# Substitutions in a minibinder against a Bacillota N-acetyltransferase

The target was an N-acetyltransferase from Bacillota.

Target sequence: MTVAKDFNLTKESVPTNPAFIELDAIIKMREKGIEMYGIYLADKCVGFVAIEKANEEVYRLEKLAVLPGYRHHGYGKELIDFVFNRVSDLGGKVVSIAIINDSVILKQWYIENGFIESGRKVFEHLPFEVCFMEKKI

Starting binder sequence: MSEEELKKIFREGKLGPGPQIVFSSDEDYERFMNELFKGSPPVLEMYEKMKKAGASEEELDFFLDIMAFLPN

Here is the predicted structure of the unmutated complex.
Amino acid sequence: MTVAKDFNLTKESVPTNPAFIELDAIIKMREKGIEMYGIYLADKCVGFVAIEKANEEVYRLEKLAVLPGYRHHGYGKELIDFVFNRVSDLGGKVVSIAIINDSVILKQWYIENGFIESGRKVFEHLPFEVCFMEKKI
Amino acid sequence: MSEEELKKIFREGKLGPGPQIVFSSDEDYERFMNELFKGSPPVLEMYEKMKKAGASEEELDFFLDIMAFLPN
Repeated sequence: MTVAKDFNLTKESVPTNPAFIELDAIIKMREKGIEMYGIYLADKCVGFVAIEKANEEVYRLEKLAVLPGYRHHGYGKELIDFVFNRVSDLGGKVVSIAIINDSVILKQWYIENGFIESGRKVFEHLPFEVCFMEKKI
Repeated sequence: MSEEELKKIFREGKLGPGPQIVFSSDEDYERFMNELFKGSPPVLEMYEKMKKAGASEEELDFFLDIMAFLPN
């Protein structure tokens, strides 16, 4: 059972008009030098990924996502391959990610893309264990 | 490679029809992330609870990073 099922409660428990990510948070990401990329089908951004430098060798791959209606078209693969090339061009040697530990399908997807588990951690404010994975490039 | 060179390469992406990888604008990122989580109200509810409980902006961003992974 994935932690996602614990969050996917009935519609009756779902609040209307939930809070959204604000522009100020995005500006702070850019101020940190985080690179943000979208994959577009025409004018529509259908997938996203961010790259954050952790140190001279390690770069974090963050927020890799594809909109539900556009999945299973290889966009995730295109984005992650782009990240490997970009990190290599930046002089990085390792790409790291963090996922919900119990997300078996997602973990397998990253394993198929050359990642290996590097650690696990429970965070105070999170209701799930986090699995860290790394790929040497 | 400079930022300008990278932007040019990605705007000119794949030849022919199909998707292109480019720098995301702040507005596009905001729209994308809100659309991504619009169908997952429990994620947004937890985000607000963490915010009320005193989670930092970095902790909130990390939570969204973890919850955003739905590749392929």

All structures and binding effects described here were predicted by computer, not measured.

## Round 1: M67F and N72W

Binder M67, in helix 4, lay against target I100 and F128, while the C-terminal N72 touched target W109. Replacing both with aromatic residues was predicted to be neutral. W72 added contacts with target H72 and I105, but F67 lost F128 and only grazed I100, so gain and loss may have cancelled. The starting design remained the baseline.

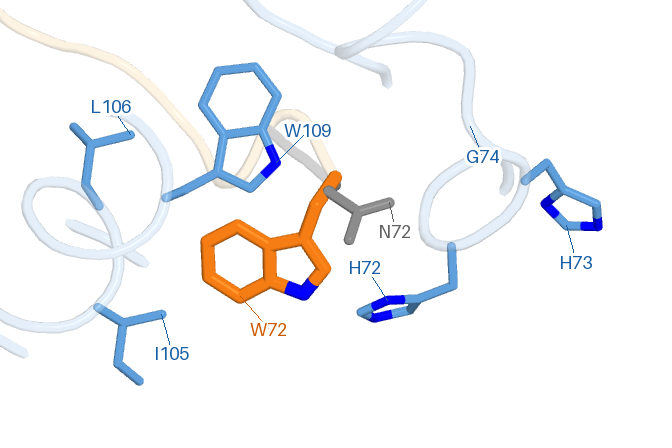
N72W near target H72, I105 and W109, with the old side chain in gray, the new one in orange and target residues in blue. Here and below, any dashes link polar atoms that lie close in one sampled model; only those that persist from model to model count as bonds in the text.

## Round 2: F32A and M33R

In binder helix 2, F32 covered target C45 through F48, A65 and L67, and M33 touched target I21 and K63. The pair of substitutions had a neutral predicted effect and was not kept. A32 retained only C45 and F48, while R33 met I21 and F48. The contacts do not explain why losing so much nonpolar surface was tolerated.

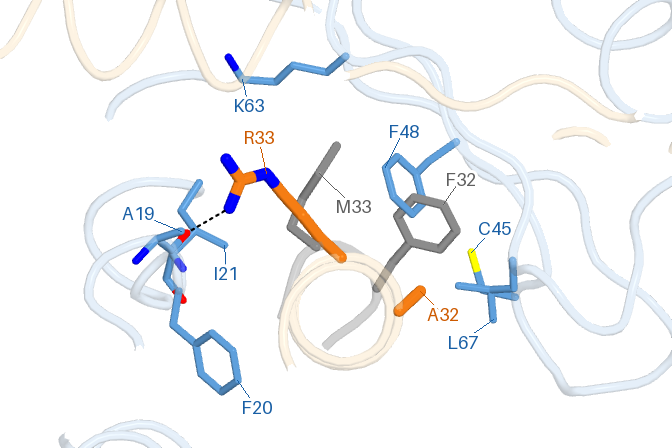
F32A and M33R with target I21, C45, F48, K63 and L67.

## Round 3: M46L

Binder M46, in helix 3, rested on target P127. Leucine was predicted to be neutral and was not adopted. It preserved that contact and reached target F7, suggesting that either nonpolar side chain could serve.

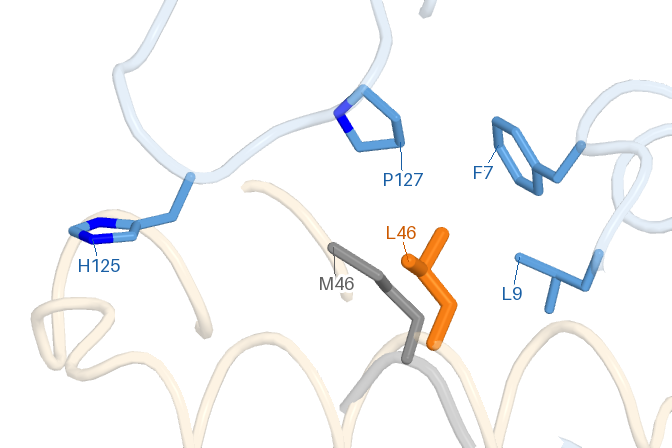
M46L beside target F7 and P127.

## Round 4: G13A and F69Q

Binder G13 was a loop residue without a lasting target contact, and F69, just past helix 4, only brushed target L64. Together the substitutions were predicted to stabilize the complex greatly, and this design became the baseline.

A13 still made no steady contact. Q69 settled against target K63 and L64 and hydrogen bonded to Y110 and the backbone of A98. An amide can satisfy polar groups that a phenyl ring cannot, making Q69 the likelier cause, although it was not tested alone.

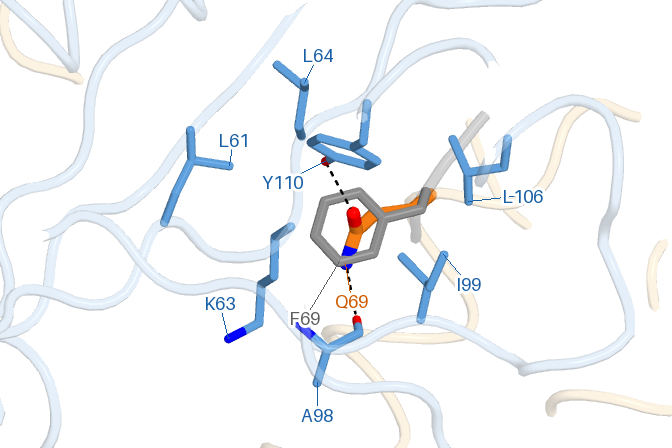
F69Q among target K63, L64, A98 and Y110.

## Round 5: E35D

Binder E35, in helix 2, formed a salt bridge with target K44 and touched L67. Shortening it to aspartate was predicted to be deleterious, so glutamate stayed. D35 lost both contacts. The charge was unchanged, so the missing methylene probably left the carboxylate short of its partner.

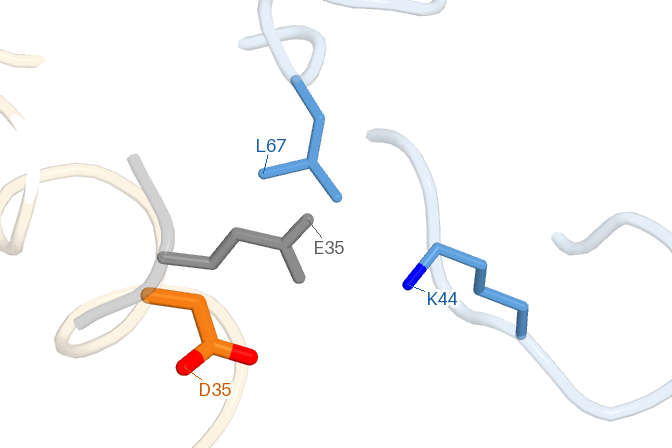
E35D with target K44 and L67.

## Round 6: P19A and F23Y

Binder P19, just before the strand, touched target I39, L41 and Y75. F23, within the strand, touched target E35 and Y37. The pair was predicted to destabilize the complex and was discarded. Y23 kept its neighbors and added a hydrogen bond to target R30, whereas A19 only skimmed Y40 and L41. Either lost proline packing or a poorly accommodated hydroxyl could have contributed; this round did not separate them.

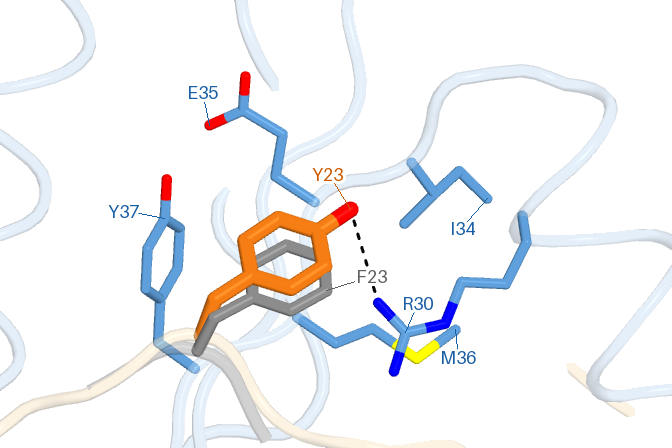
F23Y near target R30, E35 and Y37.

## Round 7: Y29F, A53L and G54Y

Binder Y29, in helix 2, contacted target I26, M36, F48 and K63. At the end of helix 3, A53 and G54 lay at the fringe of target H125. The combination was predicted to be deleterious, and the baseline stood.

F29 lost M36 and K63, the L53 backbone hydrogen bonded to H125, and Y54 remained marginal. The tyrosine hydroxyl may have helped seat position 29, but the other substitutions could also have carried a cost.

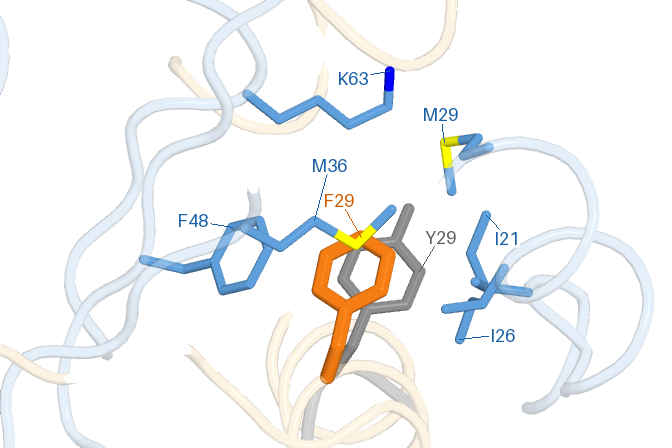
Y29F with target I26, M36, F48 and K63.

## Round 8: Q20R, N34K and L70K

Binder Q20 paired its backbone with target Y40 in the strand. N34, in helix 2, grazed target I21, and loop residue L70 lightly touched target R71, I100 and S103. These three substitutions were predicted to be beneficial and entered the baseline together.

R20 kept the strand pairing, leaned on Y40 and hydrogen bonded to the backbone of target A42. K34 met target N17 and I21. K70 formed backbone hydrogen bonds with target L64 and V66, and the neighboring binder P71 gained target L64, L106 and W109. Better seating of this tail may have outweighed the like charges of K70 and R71, though no substitution could be credited individually.

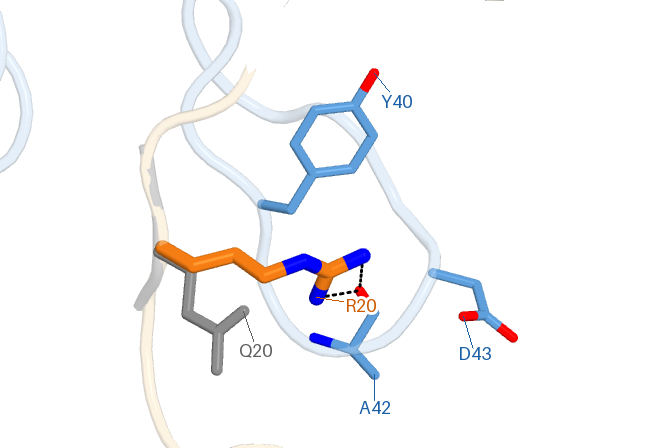
Q20R beside target Y40, A42 and D43.

## Round 9: E30K, M33N and L44Q

Binder E30 skirted target I21, L23 and I26, M33 touched target I21, F48 and K63, and L44, in helix 3, touched target P18 and F20. The predicted effect was neutral, leaving the baseline unchanged. K30 leaned on I26, while N33 and Q44 gave up the old nonpolar contacts, which perhaps contributed little.

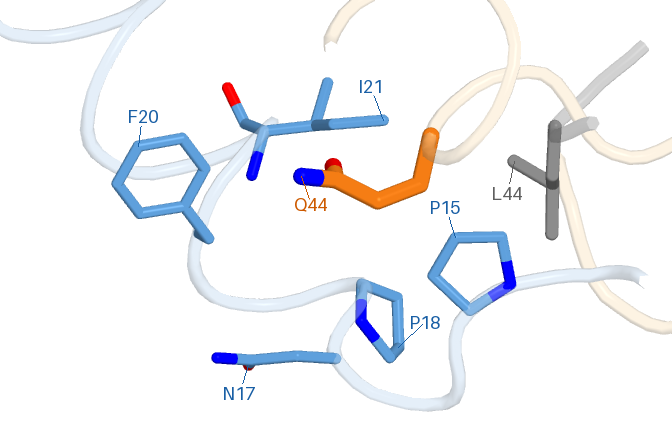
L44Q near target P18, F20 and I21.

## Round 10: F10N

Binder F10, in helix 1, lay against target H73. Asparagine was predicted to be neutral and was not retained. It hydrogen bonded to target Y75 instead, apparently an even exchange.

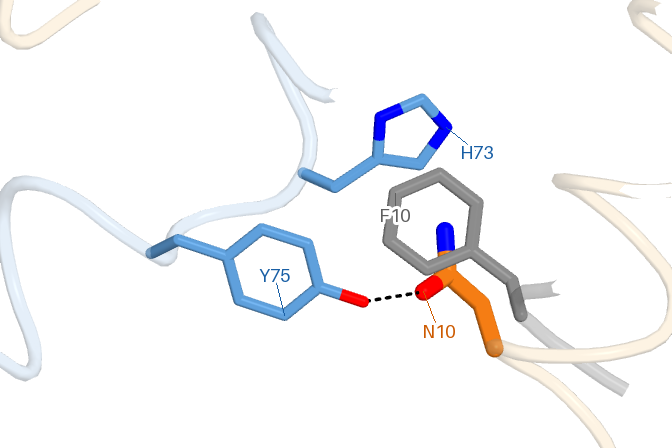
F10N with target H73 and Y75, the earlier binder superposed on the new pose.

## Round 11: E35W

Binder E35 still bridged to target K44 and touched L67. Tryptophan here was predicted to destabilize the complex and was dropped. W35 kept L67 but could form no salt bridge, and binder F32 and M33 also lost contacts. Taken with E35D, this suggested that the position needed both negative charge and reach.

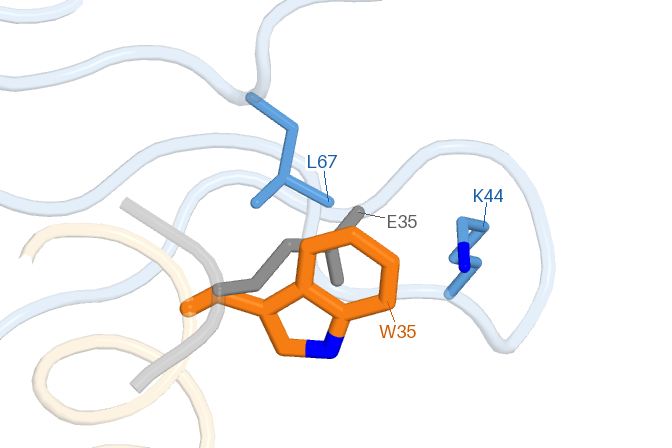
E35W with target K44 and L67.

## Round 12: F23W

In the binder strand, F23 rested against target Y37. The larger ring was predicted to be neutral, and phenylalanine stayed. W23 also reached target R30 and E35, so there seemed to be room for bulk but little reward for it.

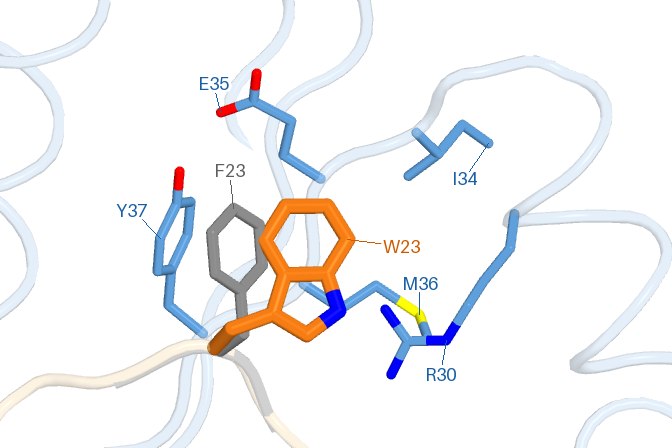
F23W near target R30, E35 and Y37.

## Round 13: E27Y and F32P

In binder helix 2, E27 had no lasting target contact, while F32 covered target C45 through F48, A65 and L67. The pair was predicted to be strongly deleterious and was rejected.

The binder shifted, and neither new residue held a contact. Since alanine at position 32 had been tolerated alongside M33R, distortion of the helix by proline seemed a better explanation than loss of the ring alone. A contribution from Y27 could not be excluded.

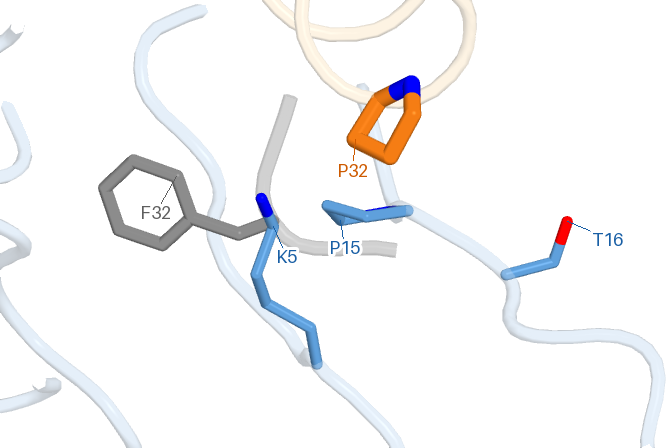
F32P with target K5, P15 and T16, the earlier binder superposed on the new pose.

## Round 14: D28R, I66Y and Q69V

Binder D28, in helix 2, hydrogen bonded to target Y40. I66, in helix 4, nestled among target A98, I99, I100, F128 and V130, and Q69 bonded to target A98 and Y110. Changing all three was predicted to destabilize the complex severely, so none was kept.

The pose moved, with R28 now bonding to the backbone of target N17, P18 and F20. Y66 retained only I100, and V69 had no steady partner. Crowding at position 66 and the loss of the original hydrogen bonds were both plausible causes.

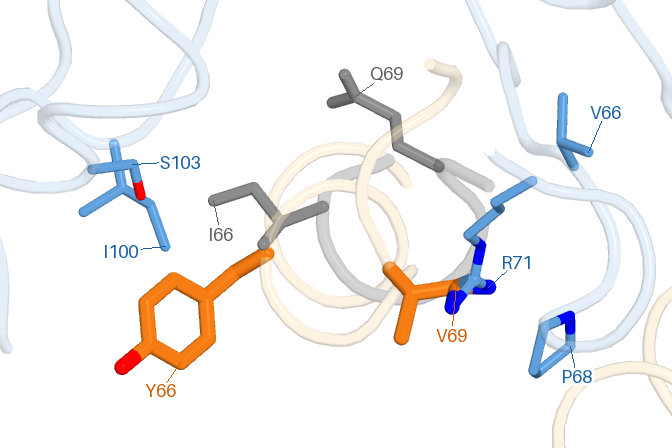
I66Y and Q69V with target V66, R71 and I100, the earlier binder superposed on the new pose.

## Round 15: E27G

Binder E27 had no regular partner on the target. Glycine was predicted to be neutral and was not carried forward. It too made no steady contact, consistent with a side chain outside the interface.

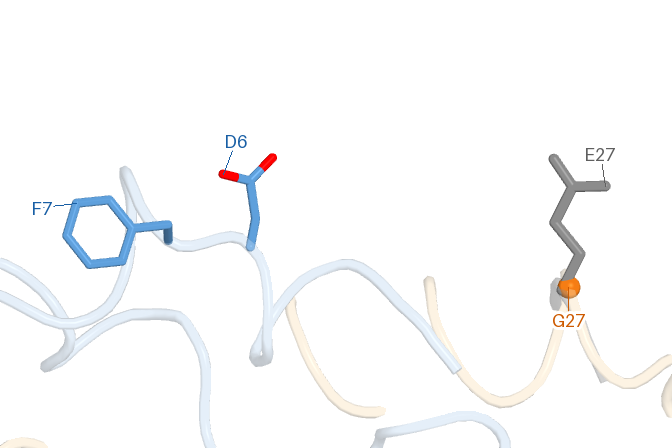
E27G with target D6 and F7.

## Round 16: S24A

Binder S24, just after the strand, hydrogen bonded through its backbone to target R30 and M36 and lay against M36, Y37 and F48. Alanine was predicted to be beneficial, giving a new baseline. The contacts were unchanged and so did not explain the gain. Possibly a methyl group suited these largely nonpolar surroundings better than a hydroxyl with no partner on the target.

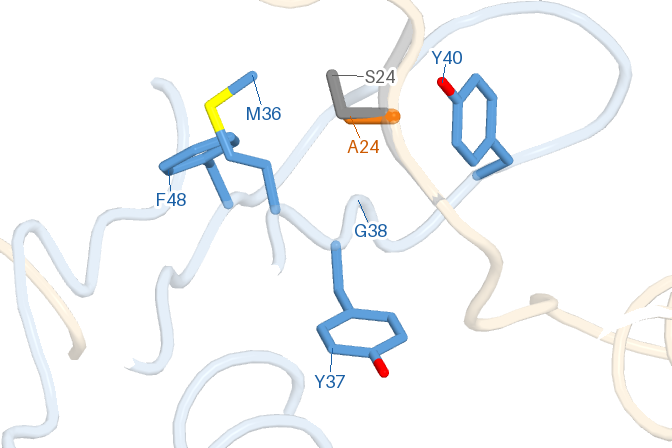
S24A among target M36, Y37 and F48.

## Round 17: P19A and E59D

Binder P19 touched target I39 and Y75, and E59, in helix 4, hydrogen bonded to the side chain and backbone of target H125. The pair was predicted to be neutral and was set aside. A19 made only glancing contacts and D59 none that lasted, so neither original residue appeared essential. This pointed toward F23Y as the cost in round 6, although the baselines differed.

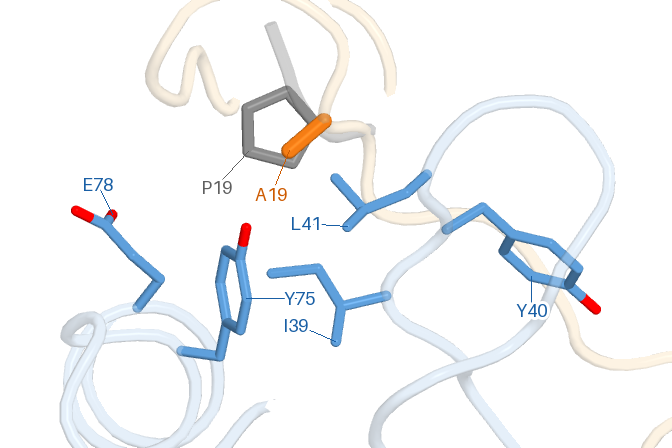
P19A near target I39, Y40, L41 and Y75.

## Round 18: K34S, L44K and F62I

Binder K34 by now had no steady contact, L44 touched target P18, and F62, in helix 4, met target R60, A98, F123 and F132. Predictions for the combination were neutral, and the baseline held. S34 grazed target A19, K44 reached target I21, and I62 lay against target F123 and L126. The smaller hydrophobic residue may have recovered enough packing to stand in for the ring.

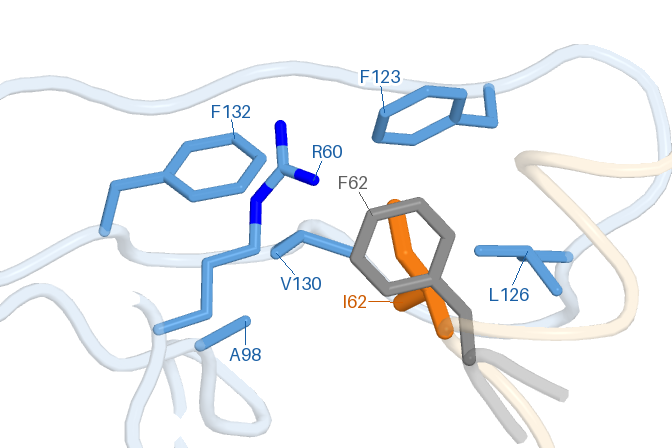
F62I among target R60, F123, L126 and F132.

## Round 19: E59Q, A68L and Q69F

Binder E59 bonded to target H125, A68 touched target K63, and Q69 bonded to target A98 and Y110. This set was predicted to be strongly deleterious and was not kept.

Q59 only brushed H125, L68 lost K63, and F69 touched target K63 and A65 without hydrogen bonding. Losing the H125 bonds had been tolerated in round 17, so the reversal at position 69 was the leading suspect, with bulk at position 68 another candidate.

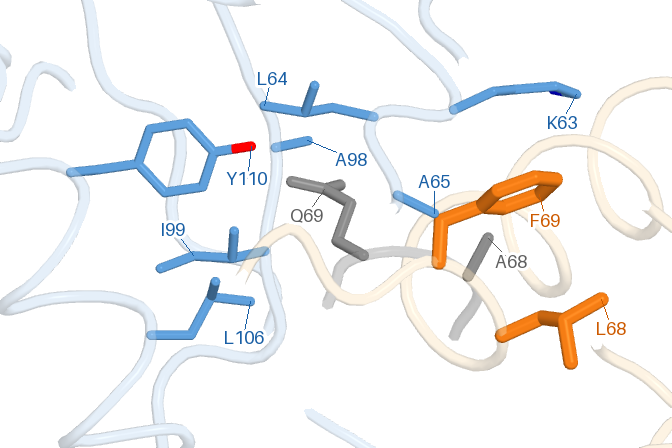
Q69F and A68L with target K63, A65, A98 and Y110.

## The final design

The best design came from round 16 and carried G13A, Q20R, S24A, N34K, F69Q and L70K. Its interface was modelled with confidence, and it was predicted to form a much more stable complex than the starting binder.

Final binder sequence: MSEEELKKIFREAKLGPGPRIVFASDEDYERFMKELFKGSPPVLEMYEKMKKAGASEEELDFFLDIMAQKPN

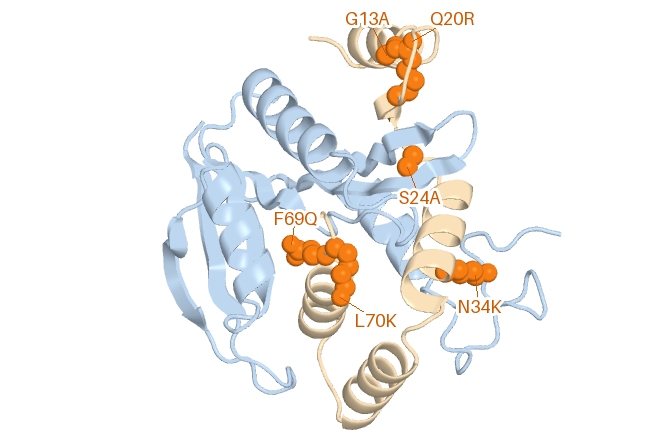
The final complex, with the target in pale blue, the binder in pale orange and side chains that differ from the start as orange spheres.

## What the target wants from a binder

The predictions favored a binder whose residues 20 to 24 paired by backbone hydrogen bonds with target M36, G38 and Y40, with alanine preferred over serine at binder position 24. Helix 2 covered the surface around target F48 and needed the long acidic side chain of E35 to reach target K44. At the other end, the favored designs placed binder Q69 against target Y110 and the A98 backbone, followed by a tail bonded to the backbone of target L64 and V66.

Binder Y29 and I66 provided broad packing and looked worth preserving, although the evidence for them, as for Q69, came from combined substitutions. Binder positions 10, 27, 33, 44, 46 and 62 tolerated the replacements tried in designs that kept their pose.

The predictions argued against shortening or neutralizing binder E35, placing proline at position 32, or putting a nonpolar residue at position 69. Extra contacts from larger aromatic rings brought no predicted gain in the designs tried.